# Side-chain replacements in a nanobody modelled against Rz1

## Sequences and site

The target was outer membrane lipoprotein Rz1 from Marfavirus, possibly a single domain of it: MKRMISAVCLSLALVGCSQALPEVKPAPRVDATWPDPIKEYQAEWQVHEIDGQKWVGMPFTEFQDFRIWTNDILRYVQQSNNVICYYRAPLKEQKCQ

The starting binder was a 122-residue nanobody (VHH): QVQLQESGGGLVQAGGSLRLSCAVSGSISSSYVMDWYRQAPGKQRELVASLFGGDFTFYADSVKGRFTITRDNAKNTVYLQMNSLKPEDTAVYYCHALTSSRDSVRDYYDYWGQGTQVTVSS

Computed backbone of the complex, before any changes:
């Protein structure tokens, strides 16, 4: 009985005195922000017939807004790629250079 | 503030070639609609070529098949390759950049270069 009590106390003392190895904590994460949304755009398409063939288009001044909008889509794609590369940085991929 | 500087103009014989350059300072050129315009003496300024949406292009009918607009993003420069030049191509050529405010495509800003003279002799 005294030996078993000592062994149990020693086992509990070893458990109580034994420090768990420090847990490896993941580094705090800083999330990238969303790119600014793509600007709103509404095309007003017109249909015209030229030489018996139907064409779809718009006046040149309205096409200015369309061209600007396509560049804004490109901006969003590029900024989204930057977010992808932020989260993939540990892979050191050449396309993110 | 965006600044545009054209170069590469000059005198060339009919059938010849020139390459115009437009150096863009300040911002990056890939975020702008980039155009070439020209103005012949006594005429209104006319659009010659446009580059937008990365790689979309269009041209005035009078230059289609002879002129090519391109961009080098690493050099922040836009080019107009002009082949098979005609006396009718004689004009001052202007680089033009177009962008919008952050909120609306309809609130736009445009920027103009100073122009470069192209003269095509017969």
């Amino acid at each position: 009985m005294k030996r078993m009590i000592s062994a149990v106390c020693l086992s509990l003392a070893l458990v109580g005195c034994s420090q768990a190895l420090p847990e490896v904590k993941p580094a705090p994460r800083v999330d990238a922000t969303w790119p600014d949304p793509i600007k709103e755009y509404q095309a007003e398409w017109q249909v015209h017939e030229i030489d018996g063939q139907k064409w779809v288009g718009m006046p040149f001044t309205e096409f200015q807004d369309f061209r600007i909008w396509t560049n804004d889509i490109l901006r969003y794609v590029q900024q989204s790629n930057n977010v992808i590369c932020y989260y993939r940085a540990p892979l050191k991929e050449q396309k993110c250079q | 503030q965006v600044q545009l500087q054209e170069s590469g103009g000059g005198l060339v014989q009919a059938g010849g070639s020139l390459r115009l350059s437009c150096a863009v300072s300040g911002s990056i050129s890939s975020s702008y609609v980039m155009d070439w315009y020209r103005q012949a003496p006594g005429k209104q300024r006319e659009l010659v070529a446009s580059l937008f949406g990365g790689d979309f292009t269009f041209y005035a009918d009078s230059v289609k098949g002879r002129f090519t607009i391109t961009r080098d993003n690493a050099k922040n420069t836009v080019y107009l390759q002009m082949n098979s030049l005609k006396p009718e191509d004689t004009a001052v050529y202007y680089c033009h950049a177009l962008t919008s405010s952050r909120d609306s495509v309809r609130d736009y800003y445009d920027y103009w270069g100073q122009g470069t003279q192209v003269t095509v002799s017969s």

The site comprised a helical stretch of the target from Phe60 to Gln78 and loop residues between Asp36 and Gln42. The binder's CDR1 and CDR2 loops lay against the helix, while CDR3 touched both helix and loop. Residues are numbered sequentially along each chain, without an antibody numbering scheme.

All structures and outcomes described here were computed, and none was measured. Each round applied replacements to the parent, the best design up to that point, and was judged against it.

## CDR3 and the CDR2 aromatics

Round 1 made Asp103Glu in CDR3, where the aspartate only grazed target Lys39. Predicted binding was essentially unchanged, and the starting design remained the parent. Glutamate made the same marginal contact, although binder Phe58 slipped off target Phe60. A longer side chain with the same charge apparently mattered little at this edge of the site.

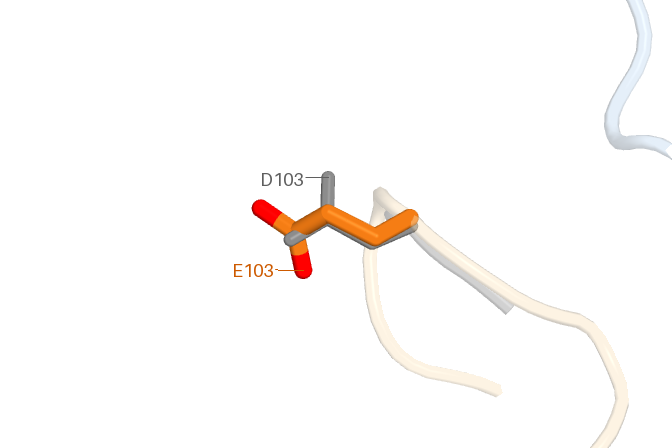
Asp103Glu, with no target residue near enough to draw; close-ups show the old side chain in gray, the new one in orange and target residues in blue. Only one of the repeated predictions is pictured each time, with dashes for its possible hydrogen bonds; only those that persist from model to model count as bonds in the text.

Round 2 combined Phe52Trp+Tyr108Leu. Phe52 in CDR2 had packed against target Phe63 and Arg67, and Tyr108 in CDR3 against target Gln64. The variant was predicted to bind more weakly. Tryptophan kept the old contacts and added a hydrogen bond to target Thr70, but Leu108 only brushed the helix, and binder Phe58 lost its packing. The larger ring may have displaced Phe58, though either replacement could have been responsible.

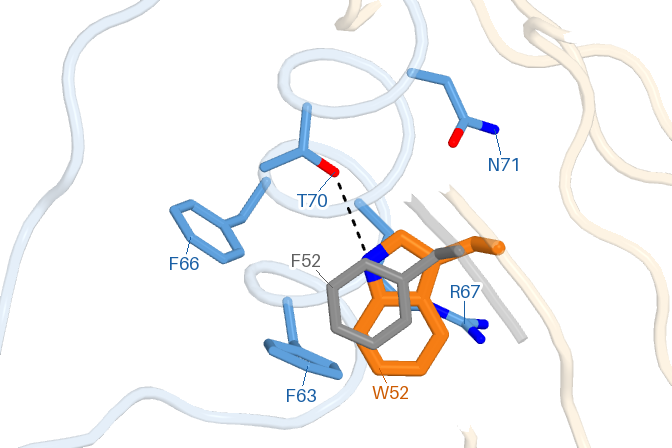
Phe52Trp beside target Phe63, Arg67 and Thr70.

In round 3, Ser100Tyr+Arg102Glu changed a CDR3 serine lightly touching target Lys39 and Ile68, and an arginine salt-bridged to target Asp36. The modelled interface deteriorated. Tyr100 packed against target Lys39, Ile68 and Arg75, while Glu102 made a backbone hydrogen bond to Lys39. The salt bridge was gone, and binder Phe58, Val105 and Tyr108 lost packing. Placing an acid near Asp36 was a plausible cost, but was not tested alone.

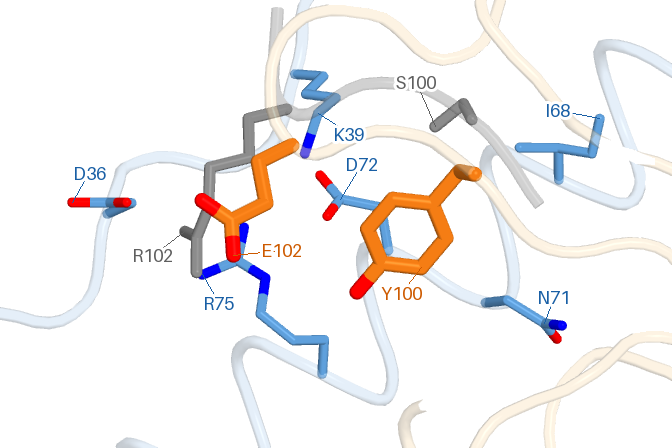
Ser100Tyr+Arg102Glu with target Asp36, Lys39, Ile68 and Arg75.

## Around target Arg67

Round 4 introduced Val33Glu+Asp35Glu in CDR1. Val33 had rested on target Arg67 and Ile68, and Asp35 had formed a salt bridge with Arg67. The pair was predicted to impair binding severely, and the binder could no longer be placed reliably. A charge at a nonpolar contact or an overlong salt-bridge partner could each have contributed.

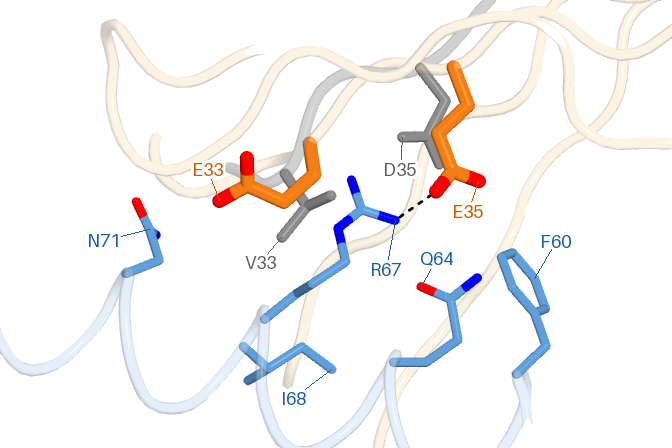
Val33Glu+Asp35Glu near target Arg67 and Ile68.

Round 5 tested Phe58Leu in CDR2, where the ring lay against target Phe60, Phe63 and Arg67. The variant was predicted to bind about as well as the parent, which was retained. Leucine packed only on Phe63. Binder Gly53 gained a backbone hydrogen bond to target Thr70, and binder Tyr108 left target Gln64. The ring seemed dispensable when another hydrophobic group covered Phe63.

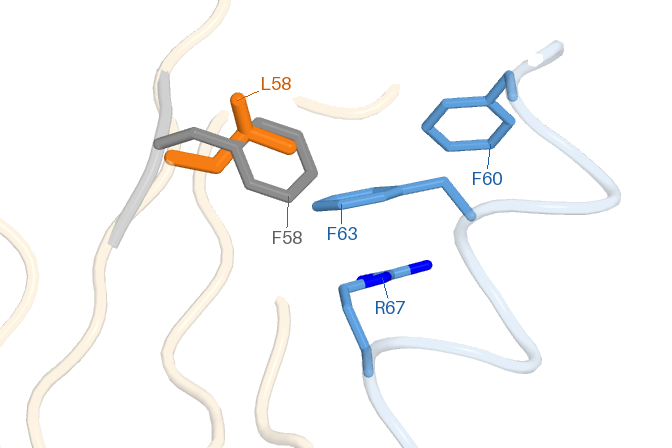
Phe58Leu with target Phe60, Phe63 and Arg67.

Round 6 paired the same position with a CDR3 residue that had no steady target contact, in Phe58Met+Thr99Val. Weaker binding was predicted. Methionine kept target Phe63 and Arg67 but not Phe60, and Val99 likewise made no steady contact. Since leucine had been tolerated with less packing, the contacts did not explain the decline. Methionine's flexibility or an effect of Val99 on loop shape remained possible.

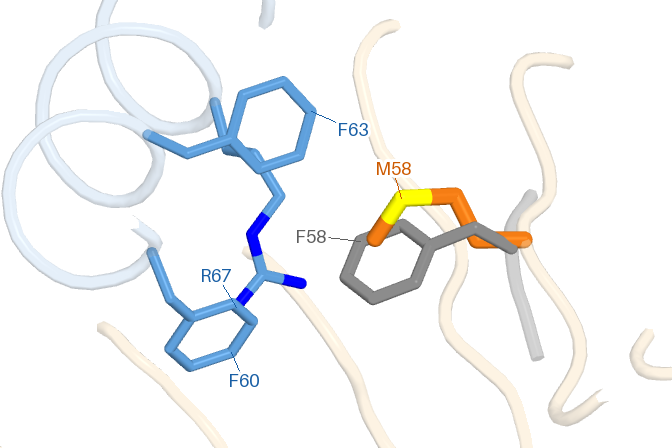
Phe58Met with target Phe60, Phe63 and Arg67.

In round 7, Phe52Asn+Gly54Ser replaced the CDR2 ring lying on target Phe63 and Arg67, along with a glycine that skimmed target Asn71 and Leu74. The modelled interface deteriorated sharply, leaving no dependable binding geometry. Asparagine offers little nonpolar surface, and serine restricts backbone angles open to glycine, so either could have unsettled the loop.

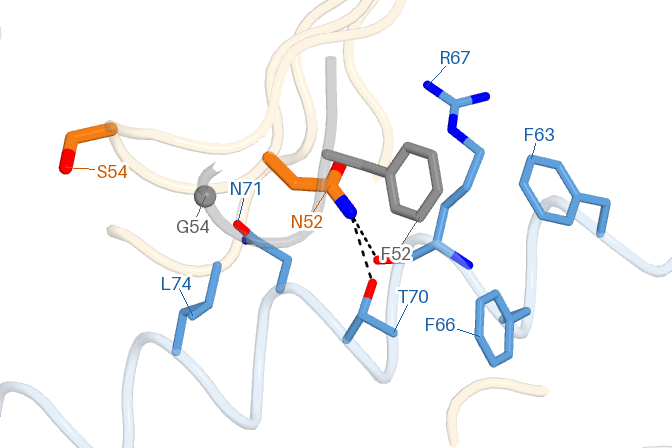
Phe52Asn+Gly54Ser near target Phe63, Arg67, Asn71 and Leu74.

## Either side of target Ile68

Round 8 made Ser100Arg alone, at the CDR3 serine just within reach of target Lys39 and Ile68. This was predicted to impair binding. The arginine hardly touched Lys39, binder Arg102 lost its salt bridge to target Asp36, and binder Val105 came away from target Lys39 and Asp65. Together with the tyrosine variant, this suggested that a large side chain here disturbed neighbouring CDR3 contacts.

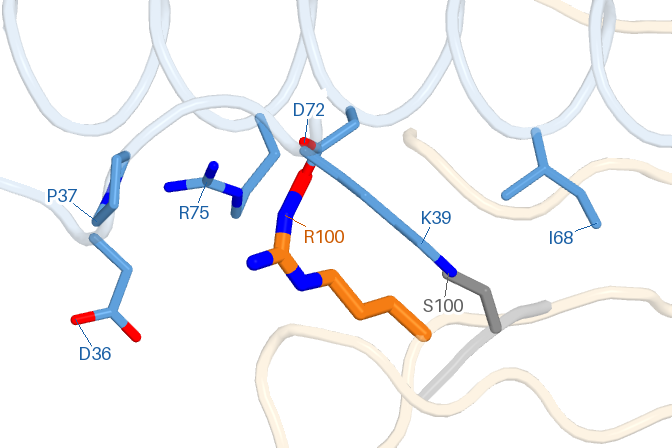
Ser100Arg with target Asp36, Lys39 and Ile68.

Round 9 enlarged the CDR1 valine on target Arg67 and Ile68 through Val33Leu. The variant was predicted to bind more weakly. Leucine kept those contacts and reached target Asn71, but binder Leu98 lost its packing against target Gln64. The longer side chain may have crowded the space between CDR1 and CDR3.

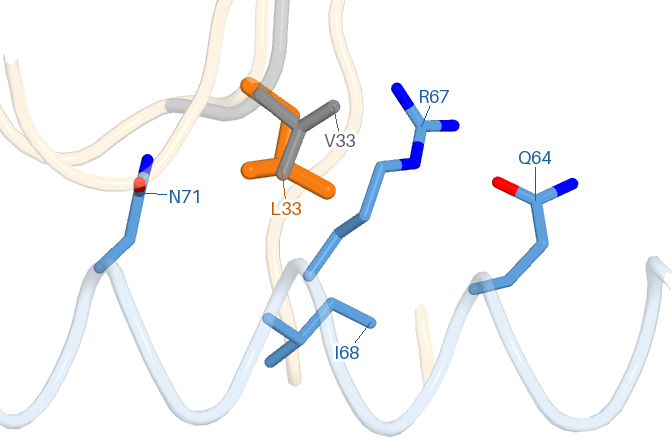
Val33Leu with target Gln64, Arg67, Ile68 and Asn71.

## CDR2 along the helix

Round 10 applied Phe52His+Gly53Asn. Phe52 had covered target Phe63 and Arg67, and the Gly53 backbone had hydrogen-bonded to target Asn71. The modelled interface deteriorated. Asn53 added hydrogen bonds to Asn71 and packed against target Leu74, and binder Ser100 and Val105 gained contacts. However, His52 held only Arg67, binder Phe58 left target Phe60 and Phe63, and binder Val33 shifted from target Ile68 to Asn71. The gains apparently did not make up for uncovering the target's aromatic patch.

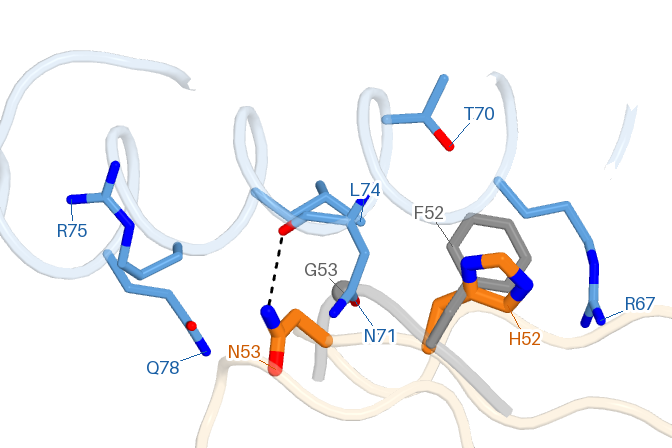
Phe52His+Gly53Asn near target Arg67, Asn71 and Leu74, with the old binder laid onto the new pose.

Round 11 combined Phe58Tyr+Tyr108Thr, changing the CDR2 ring on target Phe60, Phe63 and Arg67 and the CDR3 ring on target Gln64. Binding was predicted to weaken, and the binder's placement was too uncertain to assign contacts. A hydroxyl beside the hydrophobic patch or the shorter reach of threonine might have been the cause.

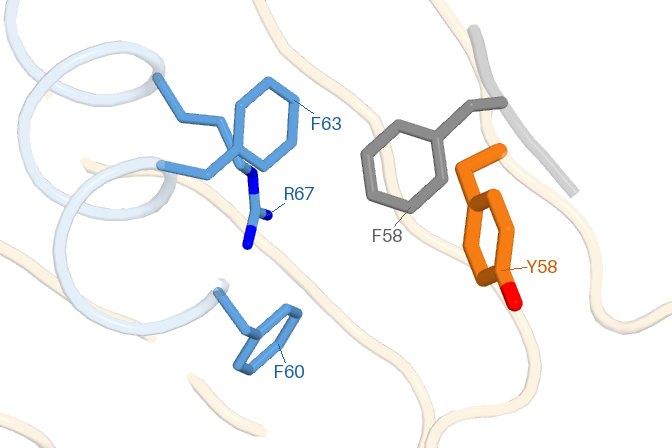
Phe58Tyr near target Phe60, Phe63 and Arg67.

In round 12, Ser50Asn replaced a CDR2 serine hydrogen-bonded to target Arg67. The replacement was predicted to impair binding. Asparagine packed against Arg67 without the hydrogen bond, and binder Phe58 lost its contacts. Binder Ser31, Asp103 and Val105 picked up target Asp72, Glu40 and Tyr41, respectively, suggesting that the larger residue had shifted the nanobody away from the aromatic patch.

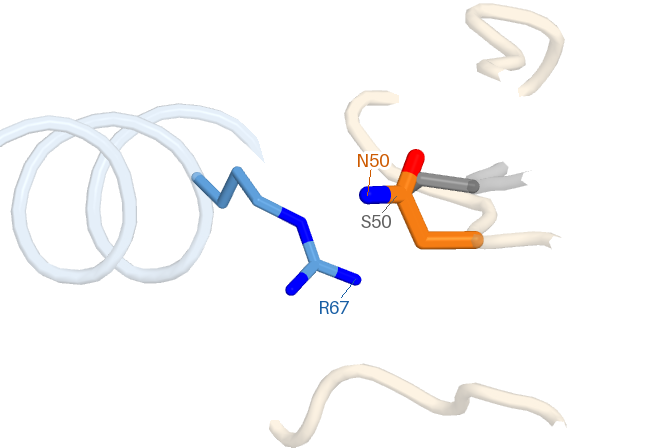
Ser50Asn beside target Arg67.

Round 13 tested Phe52Asp alone, at the CDR2 contact with target Phe63 and Arg67. The variant was predicted to bind far more weakly, and no trustworthy arrangement of the complex emerged. Although an acid could in principle pair with Arg67, the position appeared to need a nonpolar ring against Phe63 and the arginine's hydrocarbon stem.

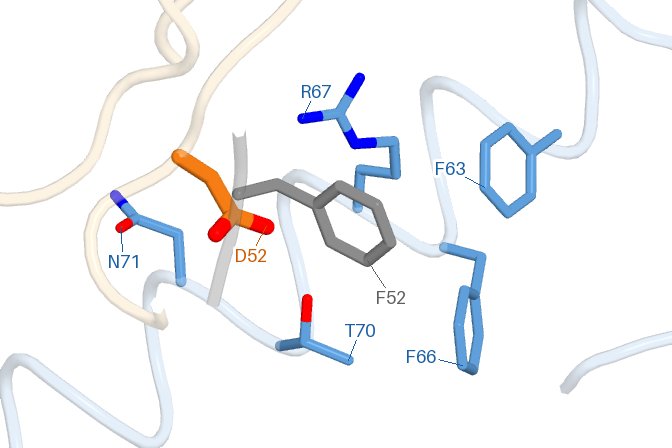
Phe52Asp near target Phe63 and Arg67.

Round 14 put Phe58Ile at the CDR2 contact with target Phe60, Phe63 and Arg67. The modelled interface neither improved nor deteriorated appreciably, so the starting design stayed the parent. Like leucine, isoleucine packed only against Phe63, supporting the inference that a branched hydrophobic side chain sufficed.

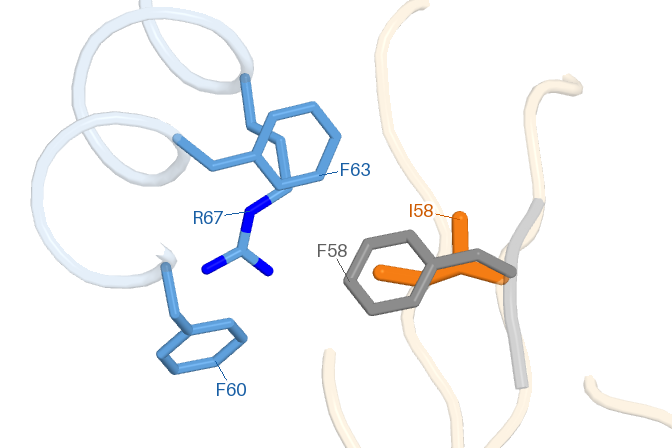
Phe58Ile with target Phe60, Phe63 and Arg67.

## The helix from Phe60 to Asn71

Round 15 made Arg106Tyr+Tyr108Lys in CDR3. Arg106 had formed a salt bridge with target Asp65, and Tyr108 had packed against target Gln64. The variant was predicted to bind more tightly and became the parent.

Lys108 took over the salt bridge to Asp65 while packing against target Gln64 and Ile68. Tyr106 lay against target Tyr41 and Asp65 and hydrogen-bonded to the backbone of target Gln42. Binder Val105 traded Asp65 for Tyr41, and binder Ser100 settled onto Ile68. Moving the positive charge probably freed position 106 to engage the target loop, although neither replacement was tested separately.

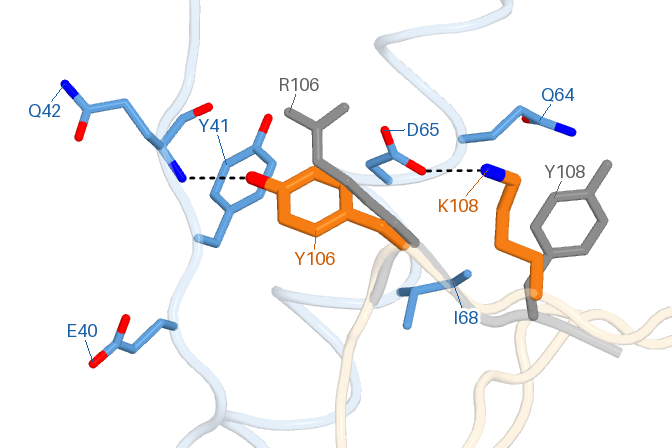
Arg106Tyr+Tyr108Lys with target Tyr41, Gln42, Gln64, Asp65 and Ile68.

Round 16 added Phe58Asn+Leu98Phe. In the new parent, Phe58 in CDR2 packed against target Phe60 and Phe63, and Leu98 in CDR3 against target Gln64 and Ile68. The modelled interface deteriorated, and the pair was not kept. Phe98 reproduced the leucine's contacts, whereas Asn58 scarcely reached Phe63. The backbone of binder Ser31 also lost a hydrogen bond that it made to target Asn71 in this parent. Reduced hydrophobic cover was a likely cause, but crowding by Phe98 could not be excluded.

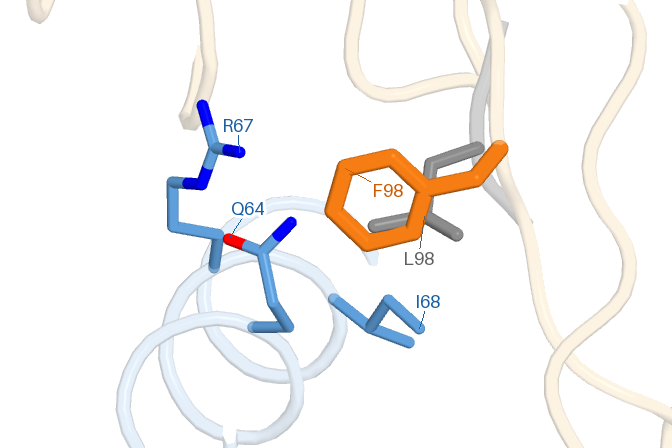
Leu98Phe with target Gln64, Arg67 and Ile68.

Round 17 introduced Val33Pro in CDR1, where the valine now packed only against target Arg67. The replacement was predicted to improve binding and was carried forward. Proline contacted target Arg67, Ile68 and Asn71, though binder Ser31 lost its backbone hydrogen bond to Asn71. Leucine had touched the same residues and fared worse, so those contacts alone did not explain the gain. Proline's compact ring may have fitted without crowding while stiffening CDR1.

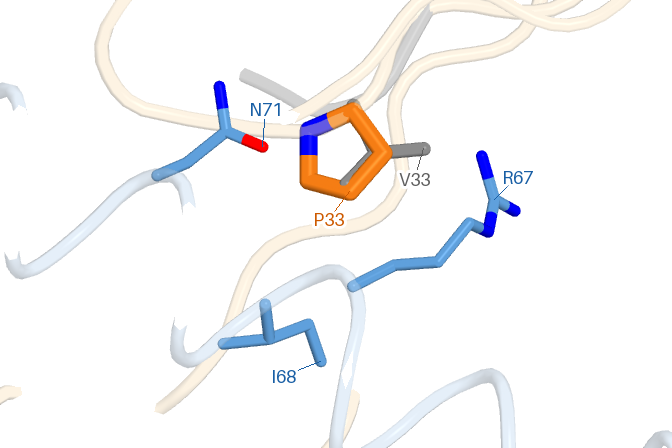
Val33Pro with target Arg67, Ile68 and Asn71.

## The complete interface

The best design carried Val33Pro+Arg106Tyr+Tyr108Lys and was predicted to bind far more tightly than the starting nanobody, with moderate confidence in the modelled interface.

Its sequence was: QVQLQESGGGLVQAGGSLRLSCAVSGSISSSYPMDWYRQAPGKQRELVASLFGGDFTFYADSVKGRFTITRDNAKNTVYLQMNSLKPEDTAVYYCHALTSSRDSVYDKYDYWGQGTQVTVSS

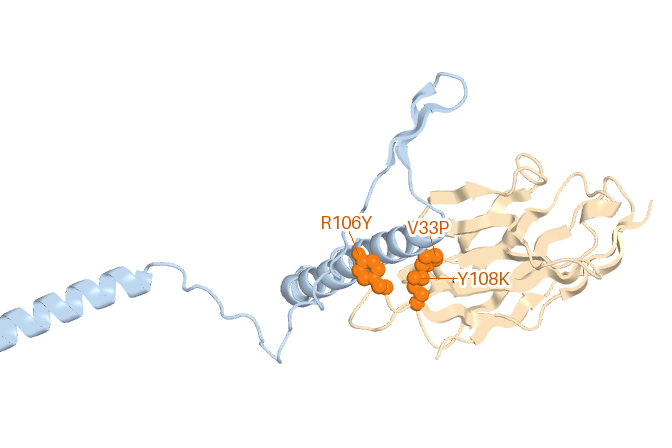
The final complex, with the target in pale blue, the binder in pale orange and side chains that differ from the start as orange spheres.

On the helix, the predictions favored hydrophobic cover of target Phe60 and Phe63 from binder Leu47, Phe52 and Phe58. Phenylalanine was preferred at position 52, while position 58 also accepted leucine or isoleucine. Target Arg67 was met by binder Asp35 and by nonpolar packing, with compact proline favored at binder position 33. Backbone groups of CDR1 and CDR2 hydrogen-bonded to target Asn71.

In CDR3, the predictions favored Lys108 as the partner of target Asp65, together with Tyr106 against target Tyr41 and Gln42. Binder Leu98 and Val105 supplied nonpolar packing on target Ile68, and binder Arg102 paired with target Asp36.

The predictions argued against polar or acidic residues at binder position 52, larger side chains at 50 and 100, leucine at 33, and glutamates at 33 and 35 together. Added contacts generally did not help when they came at the expense of existing packing on the helix.